The target is a DUF86 domain-containing protein from Bacteroidales, and the sequence used may be one domain of it. The site lies on helices and adjoining loops in its C-terminal half, where nonpolar side chains mix with charged ones. The binder is a nanobody. All structures and binding outcomes here are computed, and none is measured in an experiment.

Target sequence: MRETAKDKGRLQHILSSIERVQEFTKGMSKEELVNDTLHLHATVYNVQIVGEAVYKLTKEFKESHTETPWRMIEKMRHILVHDYYQINLDILWIVINEDLPVLEEQIKKYISDFKE

Starting nanobody: QVQLVETGGGLVQAGGSLRLSCAASGRTSSIKSMAWFRQAPGTEREFVALITNKGNTHYADSVKGRFVISRDNDKNMAYLQMNSLKSEDTAIYYCGAGVWVIGGVGVGAEDYKYWGQGTQVTVSS

Predicted starting complex, target first:
């Protein structure tokens, strides 16, 4: 399989991870999320998966889809800094409610452009 | 293009307050977030606070509880209310504007596309 053909699977993985974040945080306030360790950790895990999958997209794909700020999204793979550093809940909340919905729409469009 | 102009800097005694303003002009509809950074001599620009166009905020630990970021979308203004100022707050304060909301690691200067010229804040002991 060509490296560019693997990009569709990576996009699908990104989309699935965004959908899991939305499901895990549905109906929650920021305070409810911070006090629910199970949902908090599951959410952080999927945000890191989004960042990692974006990091692995081919350079060719990213250069042809410049409306998406790939370099900034790749930073999501580092949202867990260290075990003794706290998760930045303000930034996580912004990612969940502001970044991911925009990325989701872009990823859906990109997936639909793959006519396989 | 977006232009940013900071105002409100000056000299203040420790324990005092200042309010910084950042006026945005040009294609301001592209702005998704605004932030304040500061730079003391011999250091890199340090994140202070951000606010998104939806009103979500984040603060550096060193200013949390003392500084309040806010904005007025109708006027394309962001503000930084600085209370209980300390000598270590002495720096040039820069306003930045981003076209994407921050991607989750933390807030680096590279995340902001547009910058103002800076305004000096000096806190005397």
């Amino acid at each position: 399989m060509r490296e560019t053909a693997k990009d569709k699977g990576r996009l699908q993985h990104i989309l699935s991870s965004i959908e899991r974040v939305q499901e895990f945080t549905k109906g929650m306030s920021k305070e409810e999320l911070v006090n629910d360790t199970l949902h908090l950790h599951a959410t952080v895990y999927n945000v890191q998966i989004v960042g990692e999958a974006v990091y692995k997209l081919t350079k060719e794909f990213k250069e042809s889809h410049t409306e998406t700020p790939w370099r900034m999204i790749e930073k999501m793979r580092h949202i867990l800094v260290h075990d003794y550093y706290q998760i930045n809940l303000d930034i996580l909340w912004i990612v969940i409610n502001e970044d991911l919905p925009v990325l989701e729409e872009q990823i859906k469009k990109y997936i639909s452009d793959f006519k396989e | 293009q977006v232009q940013l102009v900071e105002t409100g800097g000056g000299l203040v005694q420790a324990g005092g307050s200042l309010r910084l303003s950042c006026a945005a002009s040009g294609r301001t509809s592209s702005i998704k977030s605004m932030a304040w950074f500061r730079q003391a001599p011999g250091t890199e620009r340090e994140f202070v606070a951000l606010i998104t166009n939806k009103g979500n905020t984040h603060y550096a630990d060193s200013v949390k509880g003392r500084f309040v970021i806010s904005r007025d979308n109708d006027k394309n203004m962001a503000y930084l209310q600085m209370n209980s100022l300390k000598s270590e707050d002495t720096a040039i304060y820069y306003c930045g504007a981003g076209v994407w909301v921050i991607g989750g690691v933390g807030v680096g200067a590279e995340d902001y596309k547009y910058w103002g010229q800076g305004t000096q804040v000096t806190v005397s002991s």

Numbering is sequential along each chain, not by an antibody scheme. At the start, the nanobody's CDR2 residues Thr52, Lys54, Asn56 and His58 meet the target between Asn88 and Glu98. In CDR3, Trp100 rests on target Pro69 and Met72, while Glu110 and Asp111 form salt bridges with target Lys75. Each variant is made from, and compared with, the best design so far, called the working design.

The first variant changes histidine 58 to serine and valine 101 to asparagine, and predicted affinity increases. His58 hydrogen-bonds to target Asn88 and Asp90 and lies against Ile91, whereas the smaller serine holds only Asp90. In CDR3, Val101 grazes target Asp99, and the polar asparagine also brushes Glu67, Pro69, Val102 and Gln106. This comparison cannot divide the credit, and both edits enter the working design.

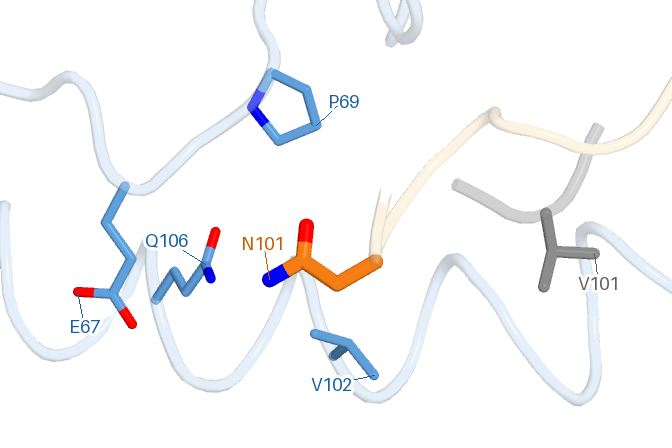
Valine 101 to asparagine near target Glu67, Pro69, Val102 and Gln106, with the old side chain gray, the new one orange and target residues blue. Each close-up shows one of several predicted models, with close polar atoms joined by dashes; the text goes by what most predictions agree on, which may be fewer bonds.

Changing glycine 104 to alanine in CDR3 is predicted to diminish binding. The glycine has no lasting contact, and the added methyl only skims target Ile91. Nearby, binder Trp100 leaves target Met72 for Val102 and Gln106, and binder Ile102 gains a backbone hydrogen bond to Asp99 but loses Val102 and Leu103. The loop may need glycine's flexibility here.

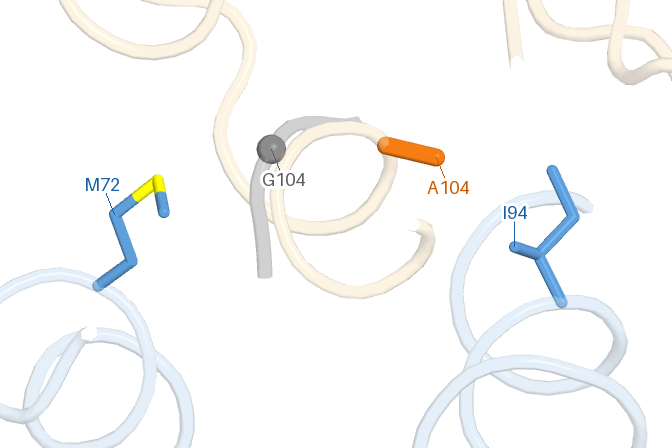
Glycine 104 to alanine, with target Met72 and Ile94.

With isoleucine 102 to leucine, computed binding goes down. The isoleucine sits among target Pro69, Ile73, Asp99, Val102 and Leu103, a mostly nonpolar pocket, while leucine settles against Met72 instead. Binder Gly103 also loses its backbone hydrogen bond to target Asp99. The two side chains are isomers, so the pocket appears to select for branching pattern as well as hydrophobicity.

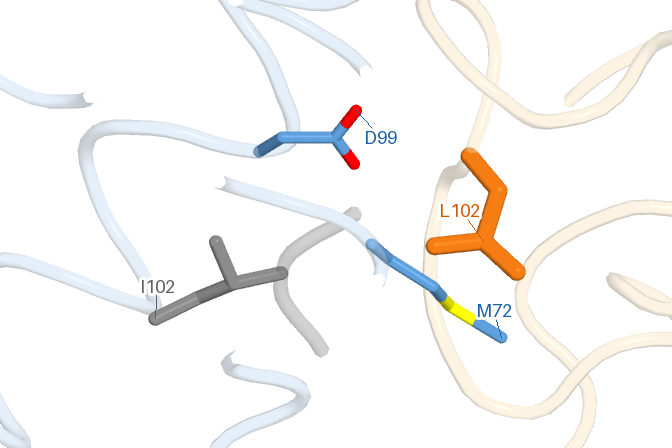
Isoleucine 102 to leucine, with target Met72 and Asp99.

For glycine 106 to lysine, the predicted effect is negative. The glycine lies lightly against target Ile91, and the long lysine reaches Gln86 to make a hydrogen bond. The nanobody shifts, however, and its Ile102 parts from target Pro69, Val102 and Leu103. The new contacts probably cannot repay that loss of nonpolar packing.

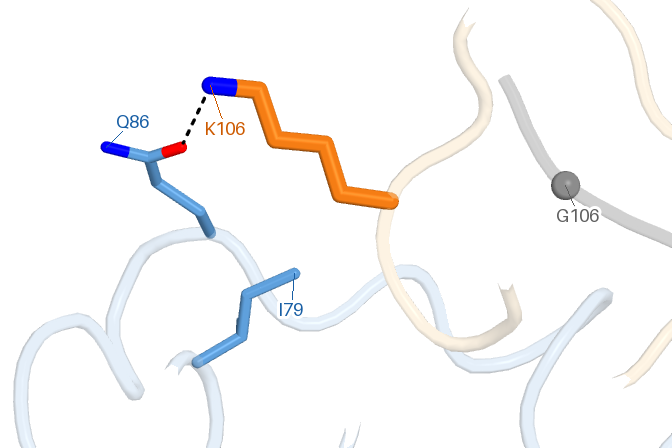
Glycine 106 to lysine, with target Ile79 and Gln86.

Predicted affinity is lower when the edit is glycine 103 to alanine. The glycine's backbone hydrogen bond to target Asp99 disappears, and alanine finds no stable contact in exchange. Glycine can adopt backbone angles that are costly for other residues, which may be what this bond requires.

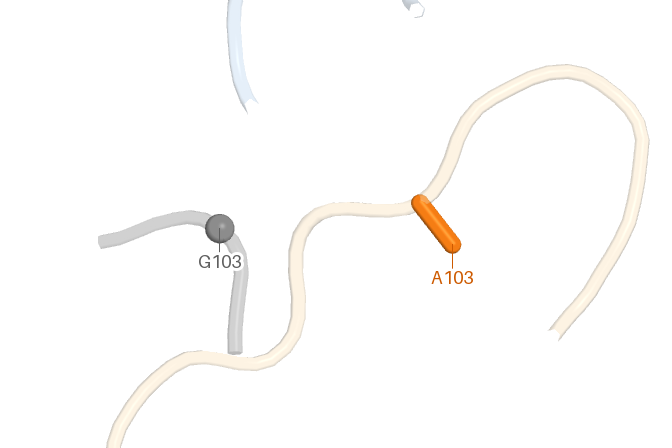
Glycine 103 to alanine, with no target residue near enough to draw.

Tryptophan 100 to isoleucine leaves predicted affinity about the same. Both side chains lie against target Pro69 and Met72, which suggests that this surface needs nonpolar cover but not a large aromatic ring. The working design keeps tryptophan.

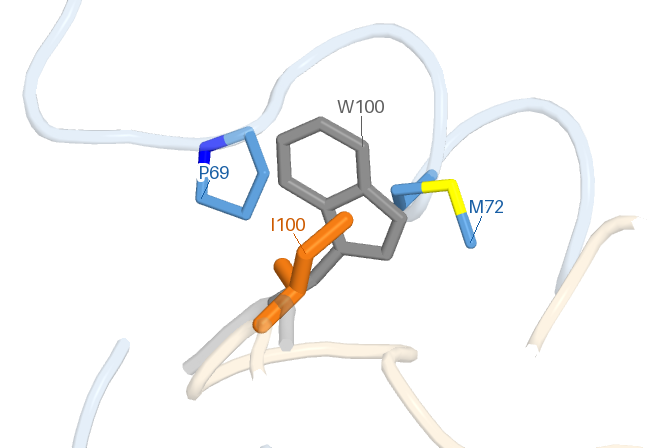
Tryptophan 100 to isoleucine, with target Pro69 and Met72.

The edit asparagine 101 to threonine has a neutral predicted effect. Threonine retains the light contacts with target Glu67, Pro69, Asp99 and Val102, though not Gln106, and binder Trp100 comes away from Pro69. Another small polar residue seems to serve about equally well, and asparagine stays.

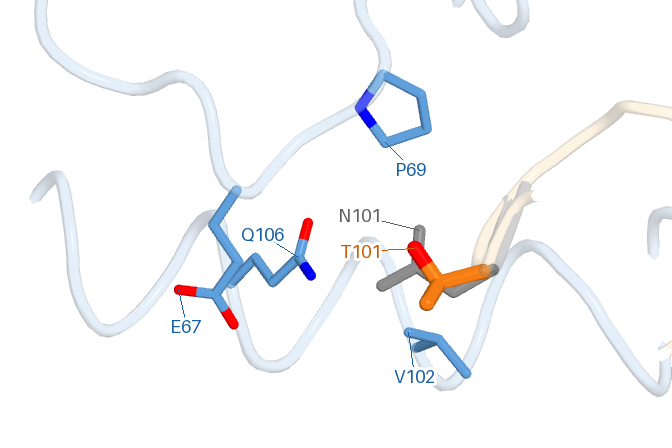
Asparagine 101 to threonine, with target Glu67, Pro69, Val102 and Gln106.

Pairing valine 107 to methionine with aspartate 111 to isoleucine makes computed binding go down. Methionine rests on target Ile91, which valine only brushes. Isoleucine keeps the aspartate's contact with target Met72 but cannot form its salt bridge to Lys75. The pose shifts, and binder Ile102 trades target Val102 and Leu103 for Met76. The missing charge is a plausible cause, although neither edit is tested alone.

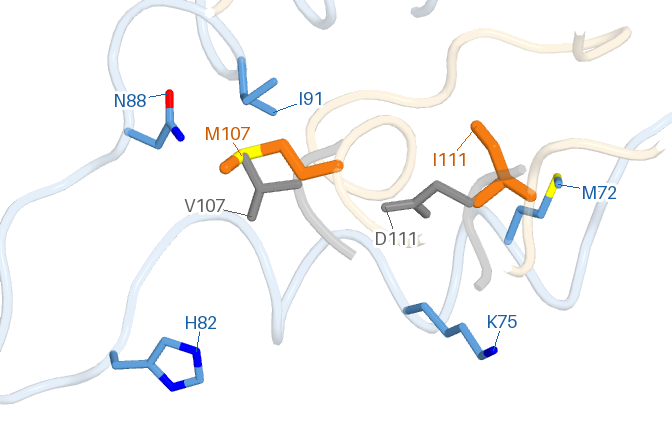
Valine 107 to methionine and aspartate 111 to isoleucine, with target Met72, Lys75, His82, Asn88 and Ile91.

When serine 58 to glutamate accompanies glycine 103 to proline, predicted affinity decreases sharply. Position 58 switches its hydrogen bond from target Asp90, which would repel a glutamate, to Asn88. Proline has no backbone NH to offer target Asp99, and it turns up against Met76, Ile79, Ile91 and Leu92, with a backbone bond to Asn88. These contacts belong to a different pose, and either edit could have unsettled the original one.

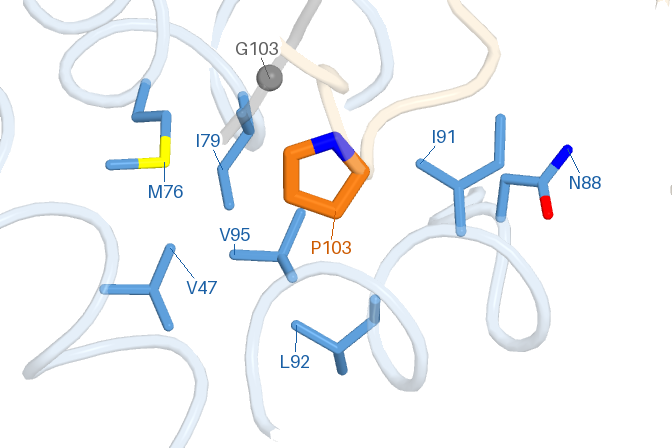
Glycine 103 to proline, with target Val47, Met76, Ile79, Asn88, Ile91, Leu92 and Val95.

In CDR2, asparagine 56 to tyrosine has a strongly negative predicted effect. The asparagine rests on target Ile94 and hydrogen-bonds to Glu98. Tyrosine spreads over Trp93, Ile94, Asn97 and Glu98 but lacks that bond, and binder Ile102 loses target Pro69, Val102 and Leu103. A compact hydrogen-bond donor appears to suit this spot better than a broad ring.

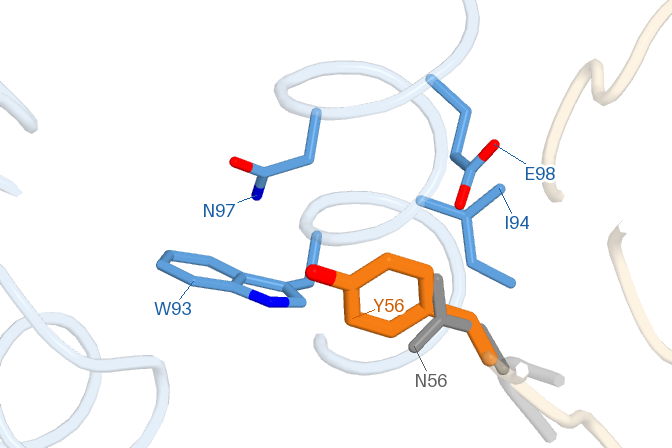
Asparagine 56 to tyrosine, with target Trp93, Ile94, Asn97 and Glu98.

Together, threonine 57 to arginine and glycine 106 to serine are predicted to diminish binding. Like threonine, arginine only skirts target Asp90, adding a faint contact with Ile94 but no salt bridge. Position 106 moves from target Ile91 to Ile79, while binder Trp100 loses target Met72 and binder Ile102 loses Val102 and Leu103. The rearranged CDR3 may explain the decline, but the edits cannot be separated.

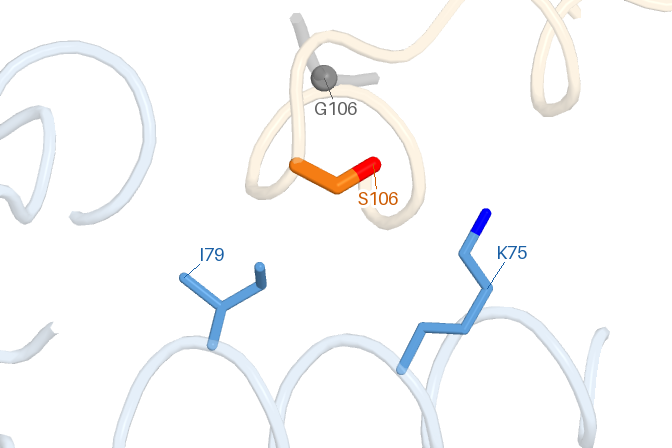
Glycine 106 to serine, with target Lys75 and Ile79.

Glycine 106 to valine gives lower predicted affinity. Valine lies against target Met72 in place of the glycine's slight contact with Ile91, and the contacts alone do not explain the decline. Since lysine and serine also appear in variants with lower predicted affinity, the loop may favor having no side chain here.

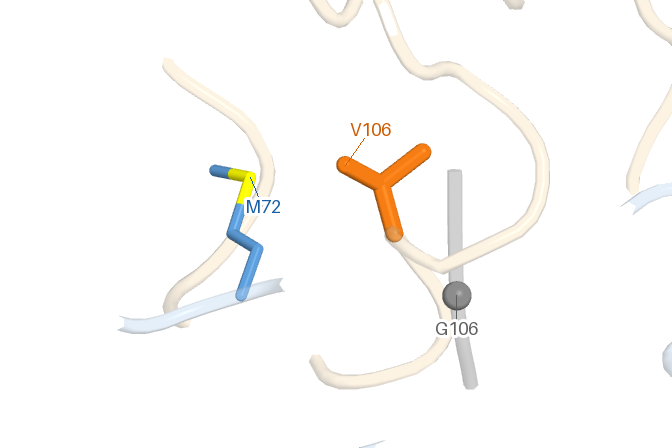
Glycine 106 to valine, with target Met72.

The next variant combines valine 105 to leucine with glutamate 110 to alanine, and computed binding goes down steeply. Position 105 moves from target Ile94, its partner in the working design, to Ile79. Alanine gives up the glutamate's salt bridge to target Lys75, and binder Ile102 loses target Pro69, Val102 and Leu103. Both the lost charge and the displaced loop could contribute.

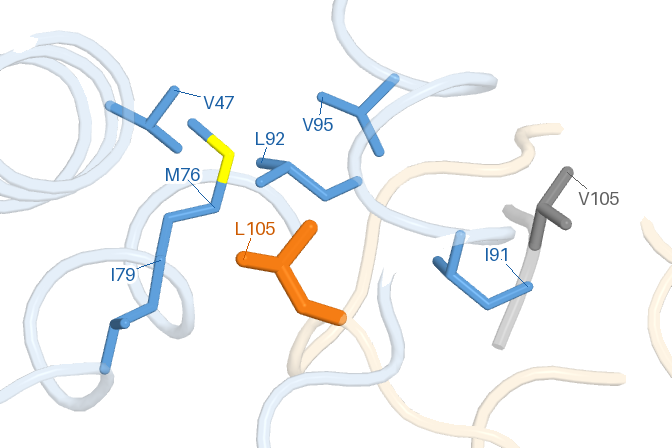
Valine 105 to leucine, with target Val47, Met76, Ile79, Ile91, Leu92 and Val95.

Reverting asparagine 101 to valine makes predicted affinity much lower. Valine abandons the asparagine's light contacts for target Ile94, and binder Gly103 loses its hydrogen bond to target Asp99. This isolates one edit of the first variant and shows that asparagine matters when Ser58 is present. Threonine is tolerated despite having nearly valine's shape, so polarity probably helps keep the loop in place.

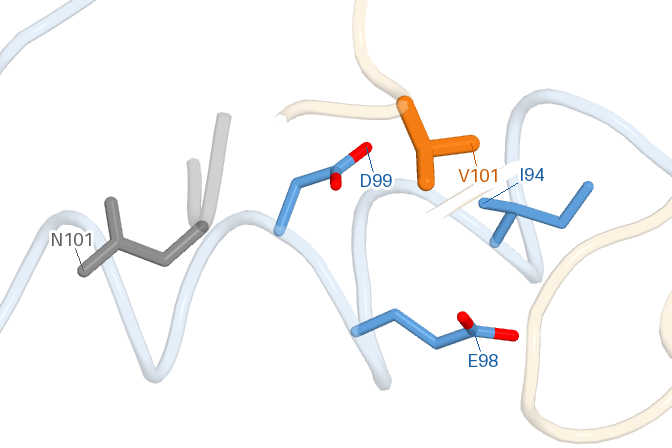
Asparagine 101 to valine, with target Ile94, Glu98 and Asp99.

Threonine 57 to asparagine, made with glycine 103 to aspartate, is predicted to diminish binding greatly. Position 57 remains at the fringe, near target Asp90 and now Ile94. Asp103 loses the backbone bond to target Asp99 and just reaches Met72, while binder Ile102 leaves target Val102 and Leu103. Repulsion between the aspartates may add to the cost of replacing glycine, though the edit at 57 could share responsibility.

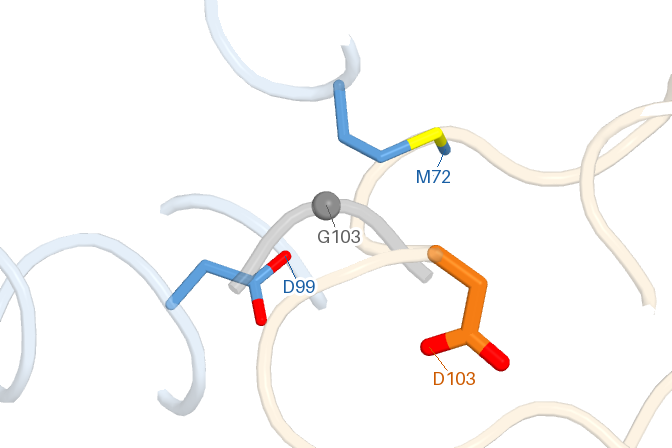
Glycine 103 to aspartate, with target Met72 and Asp99.

Predicted affinity decreases with valine 107 to glutamate. Where valine brushes target Asn88 and Ile91, glutamate hydrogen-bonds to the former and presses on the latter. Binder Gly103, however, loses its bond to target Asp99. That loss, or placing a charge against a nonpolar residue, may outweigh the gains.

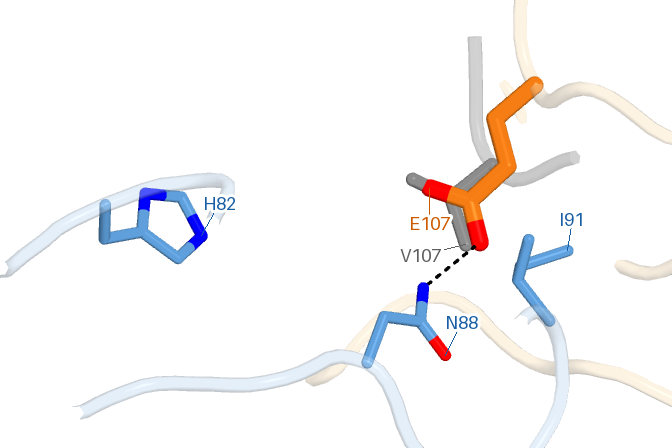
Valine 107 to glutamate, with target His82, Asn88 and Ile91.

For leucine 50 to tryptophan in CDR2, the predicted effect is strongly negative. Leucine makes glancing contact with target Ile91 and Ile94. With tryptophan, the nanobody cannot be placed reliably, so its contacts are unknown. The bulky ring may simply not fit.

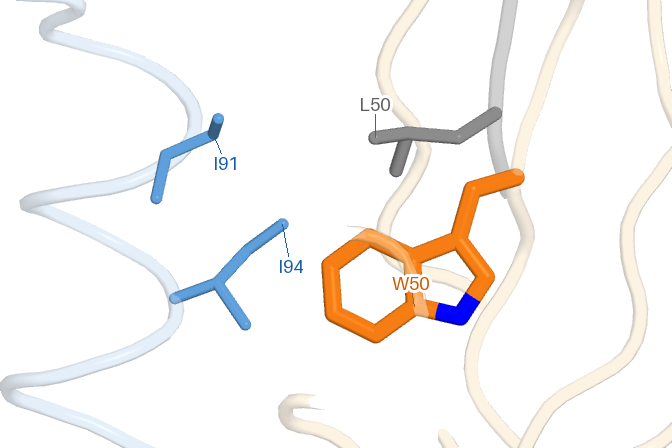
Leucine 50 to tryptophan, with target Ile91 and Ile94.

Asparagine 53 to arginine, also in CDR2, is predicted to boost binding. Neither side chain makes lasting contact with the target, and the added contact lies elsewhere, between binder Val107 and target Ile79. Long-range attraction to the site's acidic residues is possible, but the contacts do not establish a cause. The edit joins the working design.

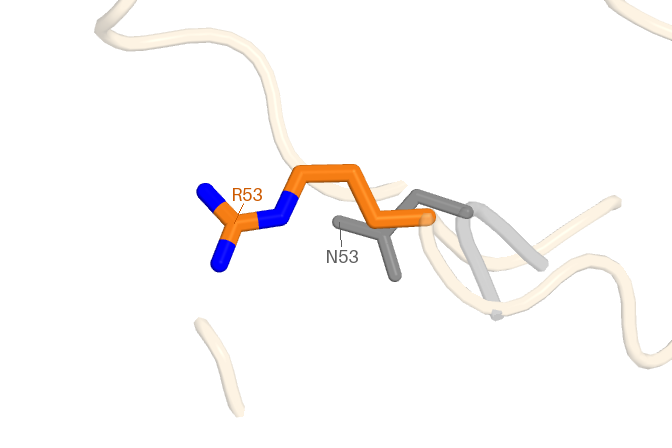
Asparagine 53 to arginine, with no target residue near enough to draw.

This variant is the best overall, carrying Arg53, Ser58 and Asn101. Its predicted affinity is much higher than that of the starting nanobody, and its interface is modelled with confidence. The framework also takes part, with binder Asp61 hydrogen-bonded to target His82 and binder Lys64 in a salt bridge with target Asp90.

Final nanobody: QVQLVETGGGLVQAGGSLRLSCAASGRTSSIKSMAWFRQAPGTEREFVALITRKGNTSYADSVKGRFVISRDNDKNMAYLQMNSLKSEDTAIYYCGAGVWNIGGVGVGAEDYKYWGQGTQVTVSS

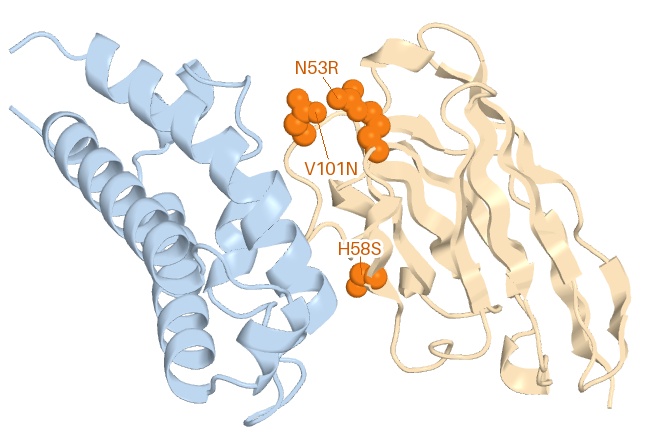
The final complex, with the target pale blue, the binder pale orange and side chains that differ from the start as orange spheres.

The predictions favor a binder that seats isoleucine 102 in the target pocket formed by Pro69, Ile73, Val102 and Leu103. Around it, they favor a nonpolar residue at binder position 100 over target Pro69 and Met72, a small polar residue at 101, and glycines at 103, 104 and 106, with 103 and 104 offering their backbones to target Asp99. Binder Glu110 and Asp111 supply negative charge for target Lys75, although their removal is tested only alongside other edits. In CDR2, the preferred design keeps compact polar Thr52 and Asn56 against target Ile94 and Glu98, with arginine at 53. The predictions disfavor bulky rings at binder positions 50 and 56, valine at 101, glutamate at 107, and new contacts gained at the expense of the nonpolar pocket or the backbone bond to target Asp99.